What are we trying to bind? The target is an NTP transferase domain-containing protein from the Rhizobium/Agrobacterium group, and the chain used here may be only one domain of it. Enzymes with such domains typically transfer a nucleotide-derived group onto another molecule.

Target sequence: GLQHFRDHPSGASHMLTAPSDSPFFPDDLASKLLDHLPDENTIVIAASKGQVHPVFALWPLALVEDLENWLAEDDNRRIRSFLARHPTIGVSFPPVESATSSIDPFFNINTPEELSQAQTFLKSLTP

The binder is a nanobody, a single antibody domain that reaches its target mainly through three loops, CDR1, CDR2 and CDR3. Its residues are numbered straight along the chain, not by an antibody scheme.

Starting binder sequence: QVQLQESGGGLVQPGGSLRLSCAASGDTSYIDAVGWYRQAPGHQRELVAVKETGRSPQYTESVKGRFTISRDNARKMVYLQMNSLKPEDTAVYYCNAETQPYRGEIIILGDYWGQGTQVTVSS

Computed backbone of the complex, before any changes:
């Protein structure tokens, strides 16, 4: 879901995006991205294992309409090209750990195999 | 920093072939994607082909089956093999590299471009 953030009590500068199909995303996603926010014009995106995940990001409110238009165009348009046109940083998150295993916090479920992986990991969190 | 220099453009007849080359120099160890874009007069620059590390190449629909992107890491070269060329392929072609170097927990995204090479397809 979408979440609105304030960088000052009288206003907001960014919108948080996070998809609903990633059950292990970090509890501290918003706070950690905000801790690294340098100004009202910079995009802050989550990363893990050297890969950025633009769907987990703080977007300047001024860019939201342009981003929506970018995403509505031809499937050949890369989100990295949009990011390159604006000040952007990535913030690394560690794996989610249990006593016996780990999983990417930005792991998403699209297939029965991925659902099985998620269920197996959840079992490893309960002794 | 990454520097990119294209070569191999020129004039060719419809149905012909060209191979574009892109020499990469500087700190090439952080490149995680390479690509080719093109810009015809009066048009926006558009993606032609992209190769991300660990993934299959992807192509814009109008060039699928005719163009092939490849990368030679040892020689620091990126190529675009262009076959069955058509007049609508006429454009300036640009090599692109994307980087993701770390600075502590911060990833700084980099985006680098060559100066372009002209491809003209005309009878």

Everything here, structures and outcomes alike, is computed rather than measured: a model judges how well each interface should hold, and no one has tested the binding.

What does the site look like? Helices supply K32, H36, R80, S81, L83 and A84. Strands supply I45, A47, G50, Q51, V52 and the run from T88 to S92. Loops add D75, N76, R77 and R78. So the surface offers positive charge, a greasy patch around I45, V52, L83 and I89, and strand backbone open to hydrogen bonding.

How does the starting binder meet it? Mostly through CDR3. Binder E98 forms a salt bridge with target R78, and E105 forms one with K32. I106, I107 and L109 cover nonpolar surface, and I107 also pairs backbone to backbone with G90. From CDR2, E52 forms a second salt bridge with R78.

Now, what happens if CDR2 and CDR3 change together, with Y59D and Y102F? Y59 only grazes target N76, while the side chain of Y102 hydrogen-bonds to the backbone of G50 and rests against that residue. The variant scores far below the starting design, which stays the running best. The model cannot place either new side chain with confidence, so there are no new contacts to read. Phenylalanine lacks the hydroxyl needed for the old hydrogen bond, but with two swaps made at once, the loss cannot be assigned to either.

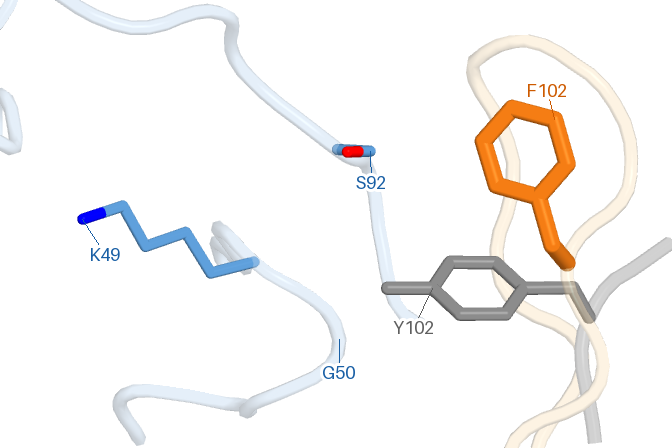
Y102F in close-up, with the old side chain in gray, the new one in orange and target residues K49, G50 and S92 in blue. The close-ups each come from a single predicted structure, whose polar contacts are dashed; the discussion ignores those that don't recur across predictions.

What about the neighboring CDR3 position, with Q100T? Q100 uses its side chain to hydrogen-bond to the backbone of target G50, and threonine is shorter but still polar. This variant is predicted to bind better, and it becomes the running best. T100 keeps the bond to G50. Elsewhere, Y102 now touches S92 and I107 reaches A47, while Y37 loses its hydrogen bond to S81 and E105 loses one of its bonds to S92. Perhaps the smaller side chain lets the loop settle more closely, though mixed gains and losses don't prove it.

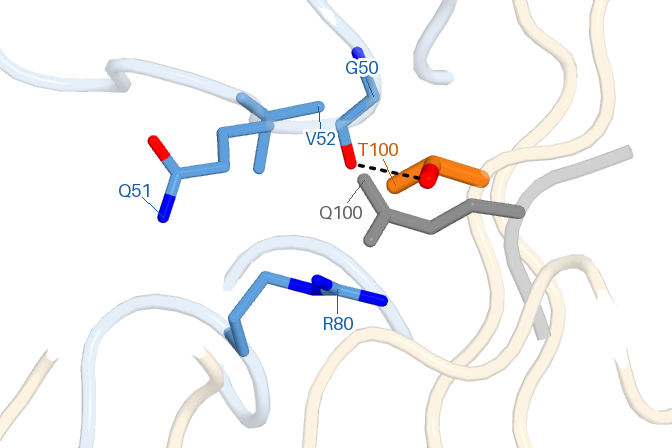
Q100T in close-up, with target residues G50, Q51, V52 and R80.

Can two of the binder's acids be altered at once, with E52D and E105L? E52 forms a salt bridge with target R78. E105 does more: a salt bridge with K32, a hydrogen bond to H36 and backbone pairing with S92. The calculation strongly disfavors the pair, and the running best is unchanged. Neither new residue is placed confidently. Aspartate keeps its charge on a shorter arm, whereas leucine has no charge to offer K32, which makes E105L the likelier culprit, but the pair alone cannot settle it.

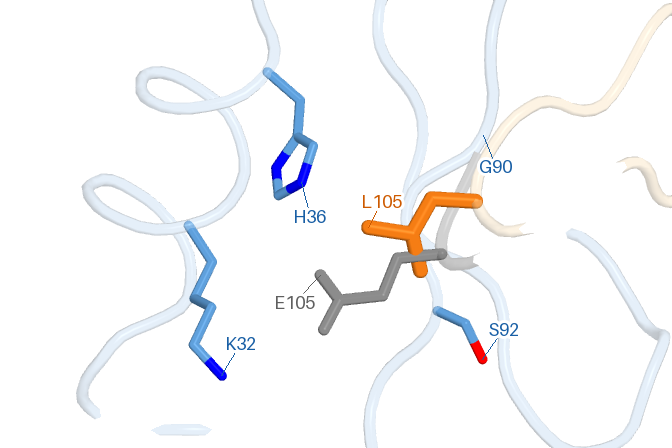
E105L in close-up, with target residues K32, H36, G90 and S92.

Back at position 100, what does T100N do? The threonine there holds the backbone of target G50 through its side chain, and asparagine is polar too, with a larger group to offer. Predicted binding is improved, and this variant is the new running best. N100 keeps the bond to G50 and adds a hydrogen bond to R80. In exchange, D32 gives up its salt bridge with R80, and Y102 loses its contact with S92. A likely reading is that the amide's extra hydrogen-bonding capacity outweighs what is lost.

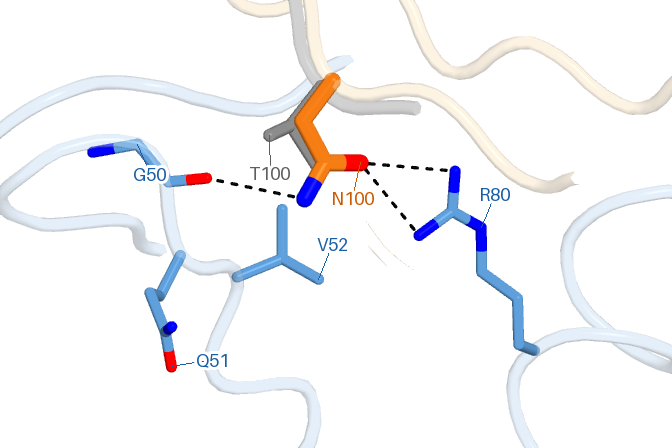
T100N in close-up, with target residues G50, Q51, V52 and R80.

What if E105 is changed by itself, with E105Y? It still has its salt bridge with target K32, its hydrogen bond to H36 and its backbone pairing with S92. The swap is predicted to be highly deleterious, so the running best stands. No trustworthy placement emerges for the tyrosine. It has a polar hydroxyl but no negative charge, so losing the charge that answers K32 is the simplest explanation, and it would suit the leucine variant as well.

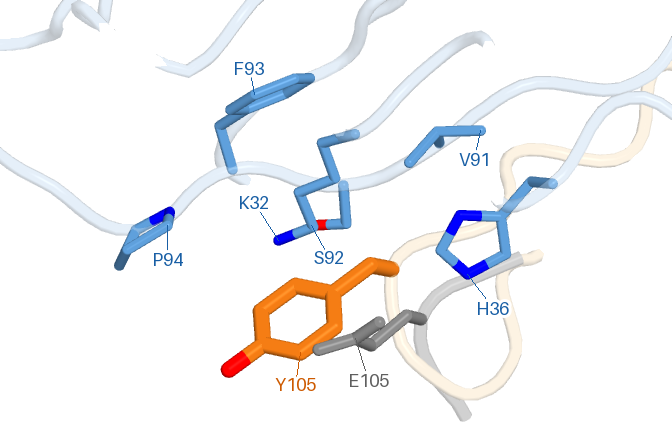
E105Y laid onto the earlier design's pose, with target residues K32, H36, V91, S92, F93 and P94.

Further along CDR3, how does the site take L109D? L109 nestles among target I45, R80, L83 and T88. The variant scores far below the running best, which is kept. The model has no reliable position for D109. Placing a charge beside nonpolar I45 and L83 probably costs more than the nearby R80 can repay.

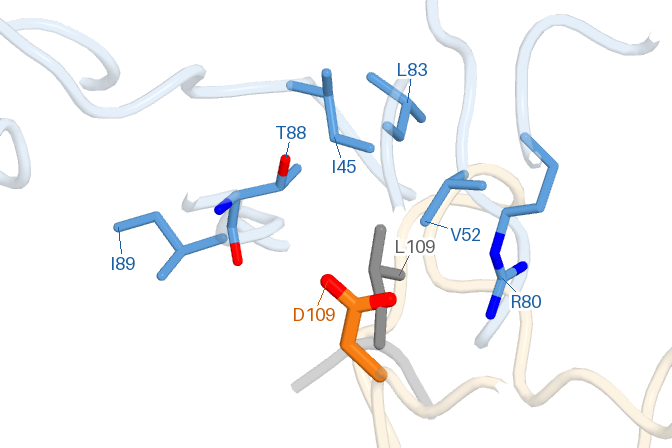
L109D laid onto the earlier design's pose, with target residues I45, V52, R80, L83, T88 and I89.

Would more greasy surface help, with T99I and Y102I? T99 hydrogen-bonds to target R80 through its backbone, and Y102 now makes only slight contact with G50. The pair is predicted to bind worse, by a plain margin, and is not carried forward. I102 does sit against G50, Y30 gains contact with K49 and G50, and D32 regains its salt bridge with R80. But I99 merely brushes R80, L47 loses R78, I107 loses V52 and D111 loses A84. The new contacts seem not to pay for the lost ones, and which swap is to blame remains open.

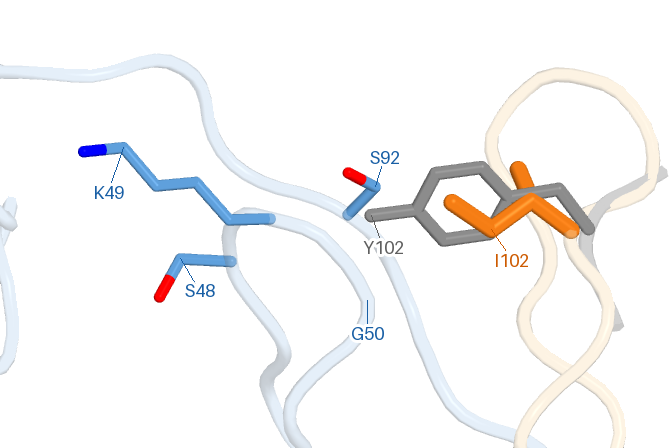
Y102I in close-up, with target residues S48, K49, G50 and S92.

What if the pocket at 109 gets an aromatic ring, with L109Y, while CDR1 is trimmed by A33G? L109 has the same four target neighbors, I45, R80, L83 and T88, and A33 lightly meets R78. Predicted binding is sharply reduced, and the running best holds. Neither replacement gets a dependable pose. Tyrosine is much bulkier than leucine and may not fit, though A33G could contribute too.

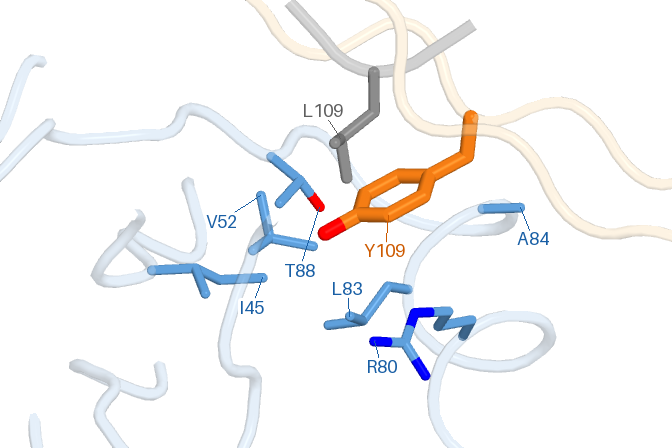
L109Y in close-up, with target residues I45, V52, R80, L83, A84 and T88.

Then what of a gentler change, L109M? Methionine is nonpolar and close to leucine in size, and it would face the same target residues, I45, R80, L83 and T88. Even so, the calculation strongly disfavors it, and the running best is retained. Once more the new side chain has no firm placement. Polarity cannot explain this one. The shape of the side chain seems to matter as well, since methionine is long and flexible where leucine is branched.

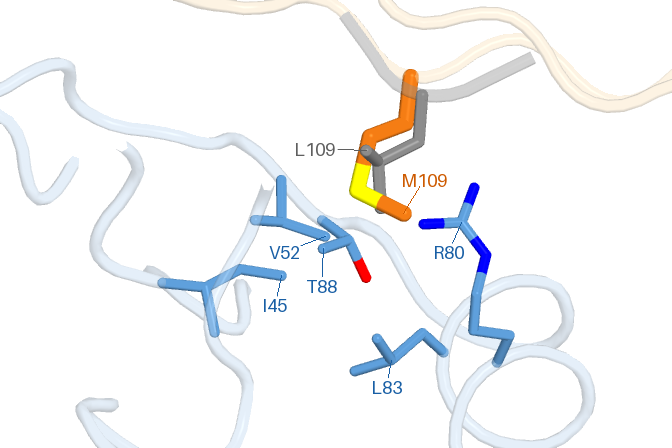
L109M in close-up, with target residues I45, V52, R80, L83 and T88.

What does the hydroxyl of Y102 contribute now? Y102F removes it alone, from a residue that in the running best only skims target G50. The outcome is neutral: the variant scores about level, and the running best is kept. F102 rests against G50 and S92, while V50 loses its contact with R78. Since Y102 no longer makes its hydrogen bond here, there is little for the swap to lose. That casts some suspicion on Y59D in the first variant, but the background has changed since then, so it is not proof.

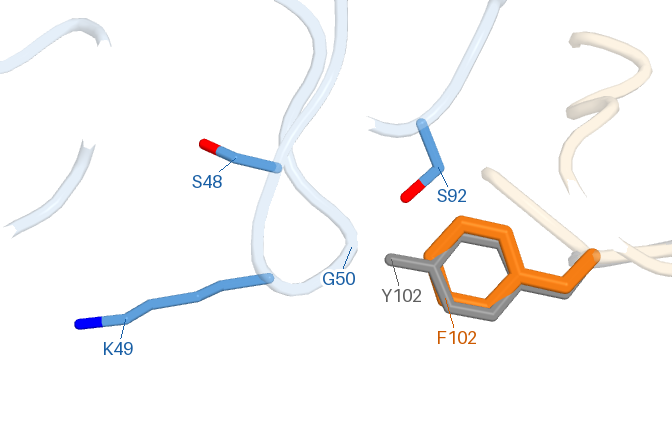
Y102F in close-up, with target residues S48, K49, G50 and S92.

Could a longer acid succeed at 109, with L109E? The leucine's surroundings are still target I45, R80, L83 and T88, and glutamate might in principle reach toward R80. The variant is predicted to bind far worse, and the running best remains. No confident position is found for E109. As with aspartate, a charge in largely nonpolar company is the probable problem.

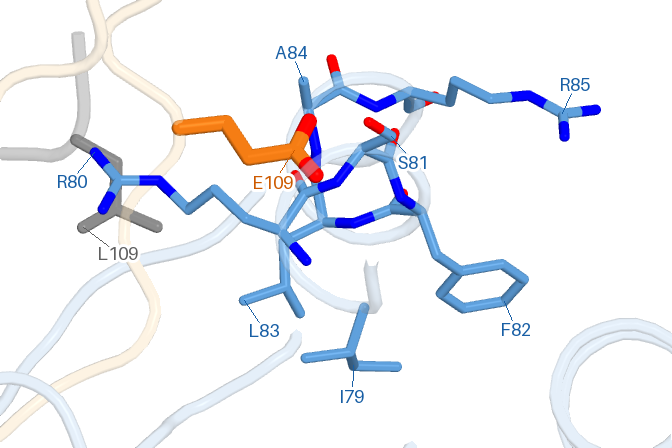
L109E laid onto the earlier design's pose, with target residues I79, R80, S81, F82, L83, A84 and R85.

How freely can CDR3 vary at Y102V and G110S together? Y102 has its faint contact with target G50, and G110 hydrogen-bonds to R80 through its backbone. Predicted binding is essentially unchanged, so the running best stays. V102 has no lasting contact with the target, yet S110 keeps the backbone bond to R80. D111 gains a salt bridge with R80 but leaves A84, and I107 leaves V52. It makes sense that a side-chain swap can spare a backbone bond, and the other shifts appear to balance out.

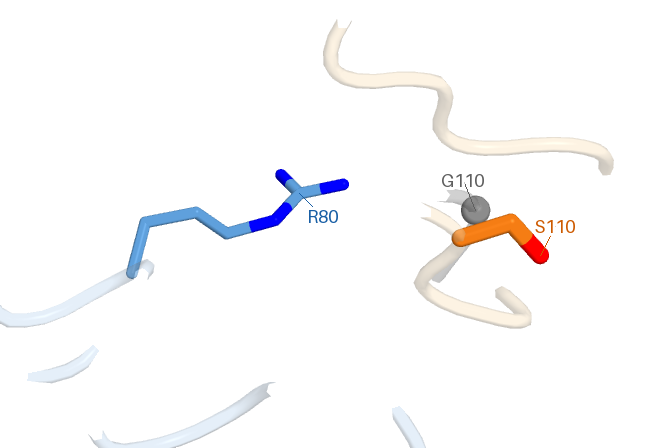
G110S in close-up, with target residue R80.

What do I107A and D111I do as a pair? I107 covers target V52 and G90 and pairs with G90 through its backbone, while D111 lies against A84. The pair scores far below the running best and is dropped. The model cannot settle either residue. Alanine gives up much of isoleucine's nonpolar surface, a plausible cost, but D111I may share the blame.

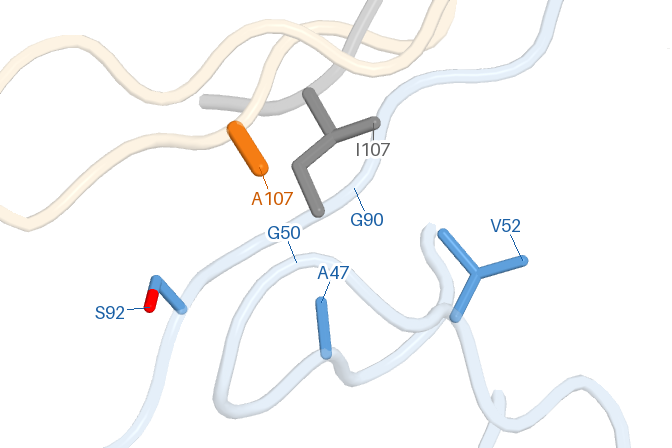
I107A in close-up, with target residues A47, G50, V52, G90 and S92.

And the isoleucine next door, with I106A? I106 presses against target H36 and I89. This single swap is predicted to be severely deleterious, and the running best is unchanged. A106 has no confident placement. Here the loss does belong to one position, and the likely reason is the nonpolar bulk that alanine lacks.

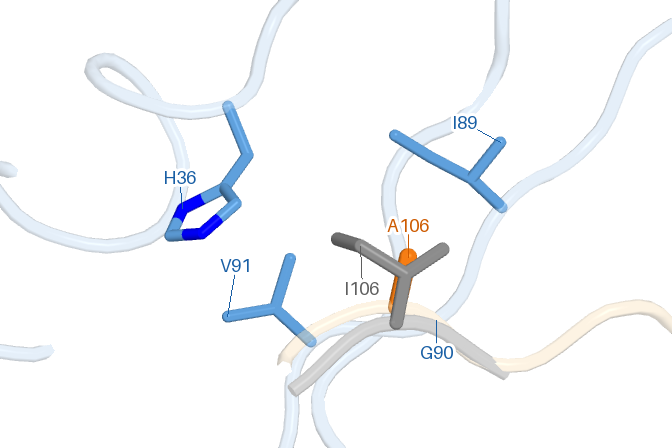
I106A in close-up, with target residues H36, I89, G90 and V91.

Is D111 important in its own right? D111A tests the residue that lies against target A84. The variant is predicted to bind worse, a plain loss though not a collapse, and the running best is kept. A111 makes no steady contact with the target, and I107 loses V52 as well. Alanine's smaller side chain may simply leave A84 uncovered.

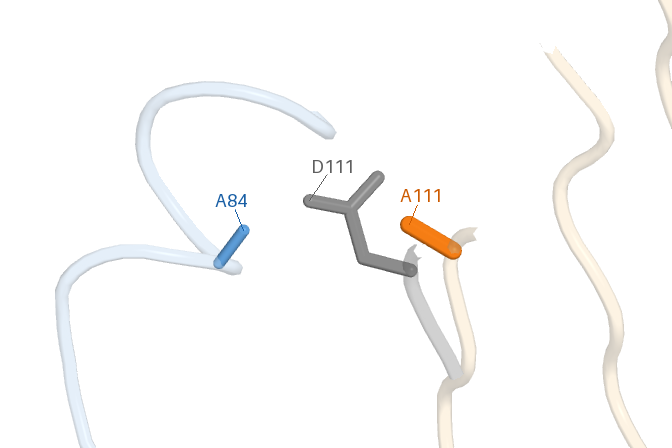
D111A in close-up, with target residue A84.

Returning to CDR2, what do two arginines do, with Q58R and Y59R? Q58 has no steady contact with the target, and Y59 only grazes N76. The pair is favored by the calculation and becomes the running best. R58 now lies along target R78, although the two carry like charges, while R59 makes no steady contact. Like charges should repel, so the contacts do not really explain the gain, nor do they show which arginine earns it.

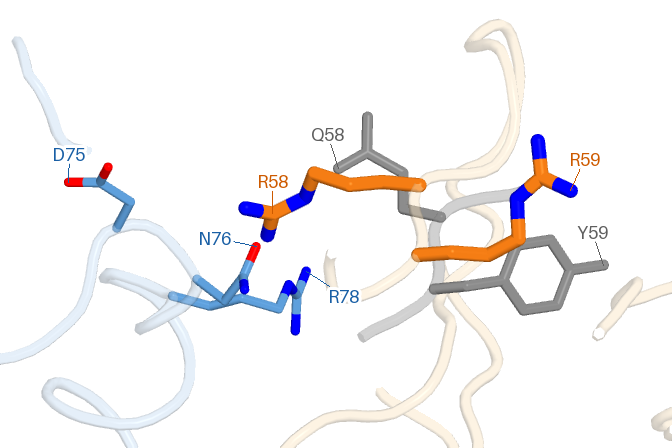
Q58R and Y59R in close-up, with target residues D75, N76 and R78.

Last, can an aromatic ring replace an acid, with E98Y? E98 forms a salt bridge with target R78 and also lies against R80. Predicted binding is greatly reduced, so the running best stands. Y98 cannot be placed with confidence. Tyrosine brings no negative charge to a spot facing two arginines, which probably explains the loss.

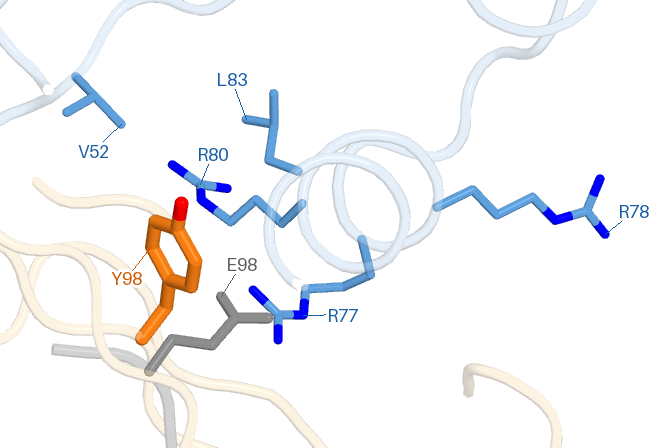
E98Y in close-up, with target residues V52, R77, R78, R80 and L83.

So where does the binder end up? The overall best is the design with Q58R, Y59R and, after two steps, asparagine in place of Q100. It is predicted to bind far better than the starting design, though the model is only moderately confident in its interface.

Final binder sequence: QVQLQESGGGLVQPGGSLRLSCAASGDTSYIDAVGWYRQAPGHQRELVAVKETGRSPRRTESVKGRFTISRDNARKMVYLQMNSLKPEDTAVYYCNAETNPYRGEIIILGDYWGQGTQVTVSS

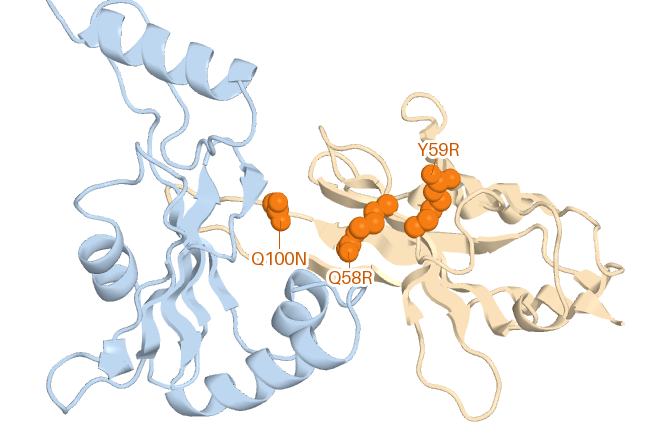
The whole final complex, with the target in pale blue, the binder in pale orange and the side chains that differ from the start as orange spheres.

What, then, does this target want from a binder? The predictions favor a CDR3 that carries most of the interface, with acids facing the target's positive charges. E105 answers K32 and E98 answers R78, and uncharged replacements at either position fare far worse. E52 also pairs with R78, but it was changed only alongside E105, so its own weight is unknown.

Between those acids, position 100 favors a compact polar side chain that can hold the backbone of G50. Threonine is predicted to improve on glutamine, and asparagine, which also reaches R80, to improve on threonine.

The greasy patch wants close-fitting nonpolar side chains. I106 should keep its bulk against H36 and I89. L109 is the strictest position: aspartate, glutamate and methionine each fail badly in the predictions, and tyrosine does so alongside a second swap. I107 probably matters too, though its only test was shared. D111 helps more modestly beside A84.

Where is there room to vary? Y102 accepts phenylalanine in the later background, and valine when paired with G110S, with no predicted loss. In CDR2, arginines at 58 and 59 are favored together, for reasons the contacts leave unclear, while aspartate at 59 has appeared only in a failing pair. What the predictions advise against is removing the acids at 98 or 105, shaving I106, or putting anything tried so far in place of L109.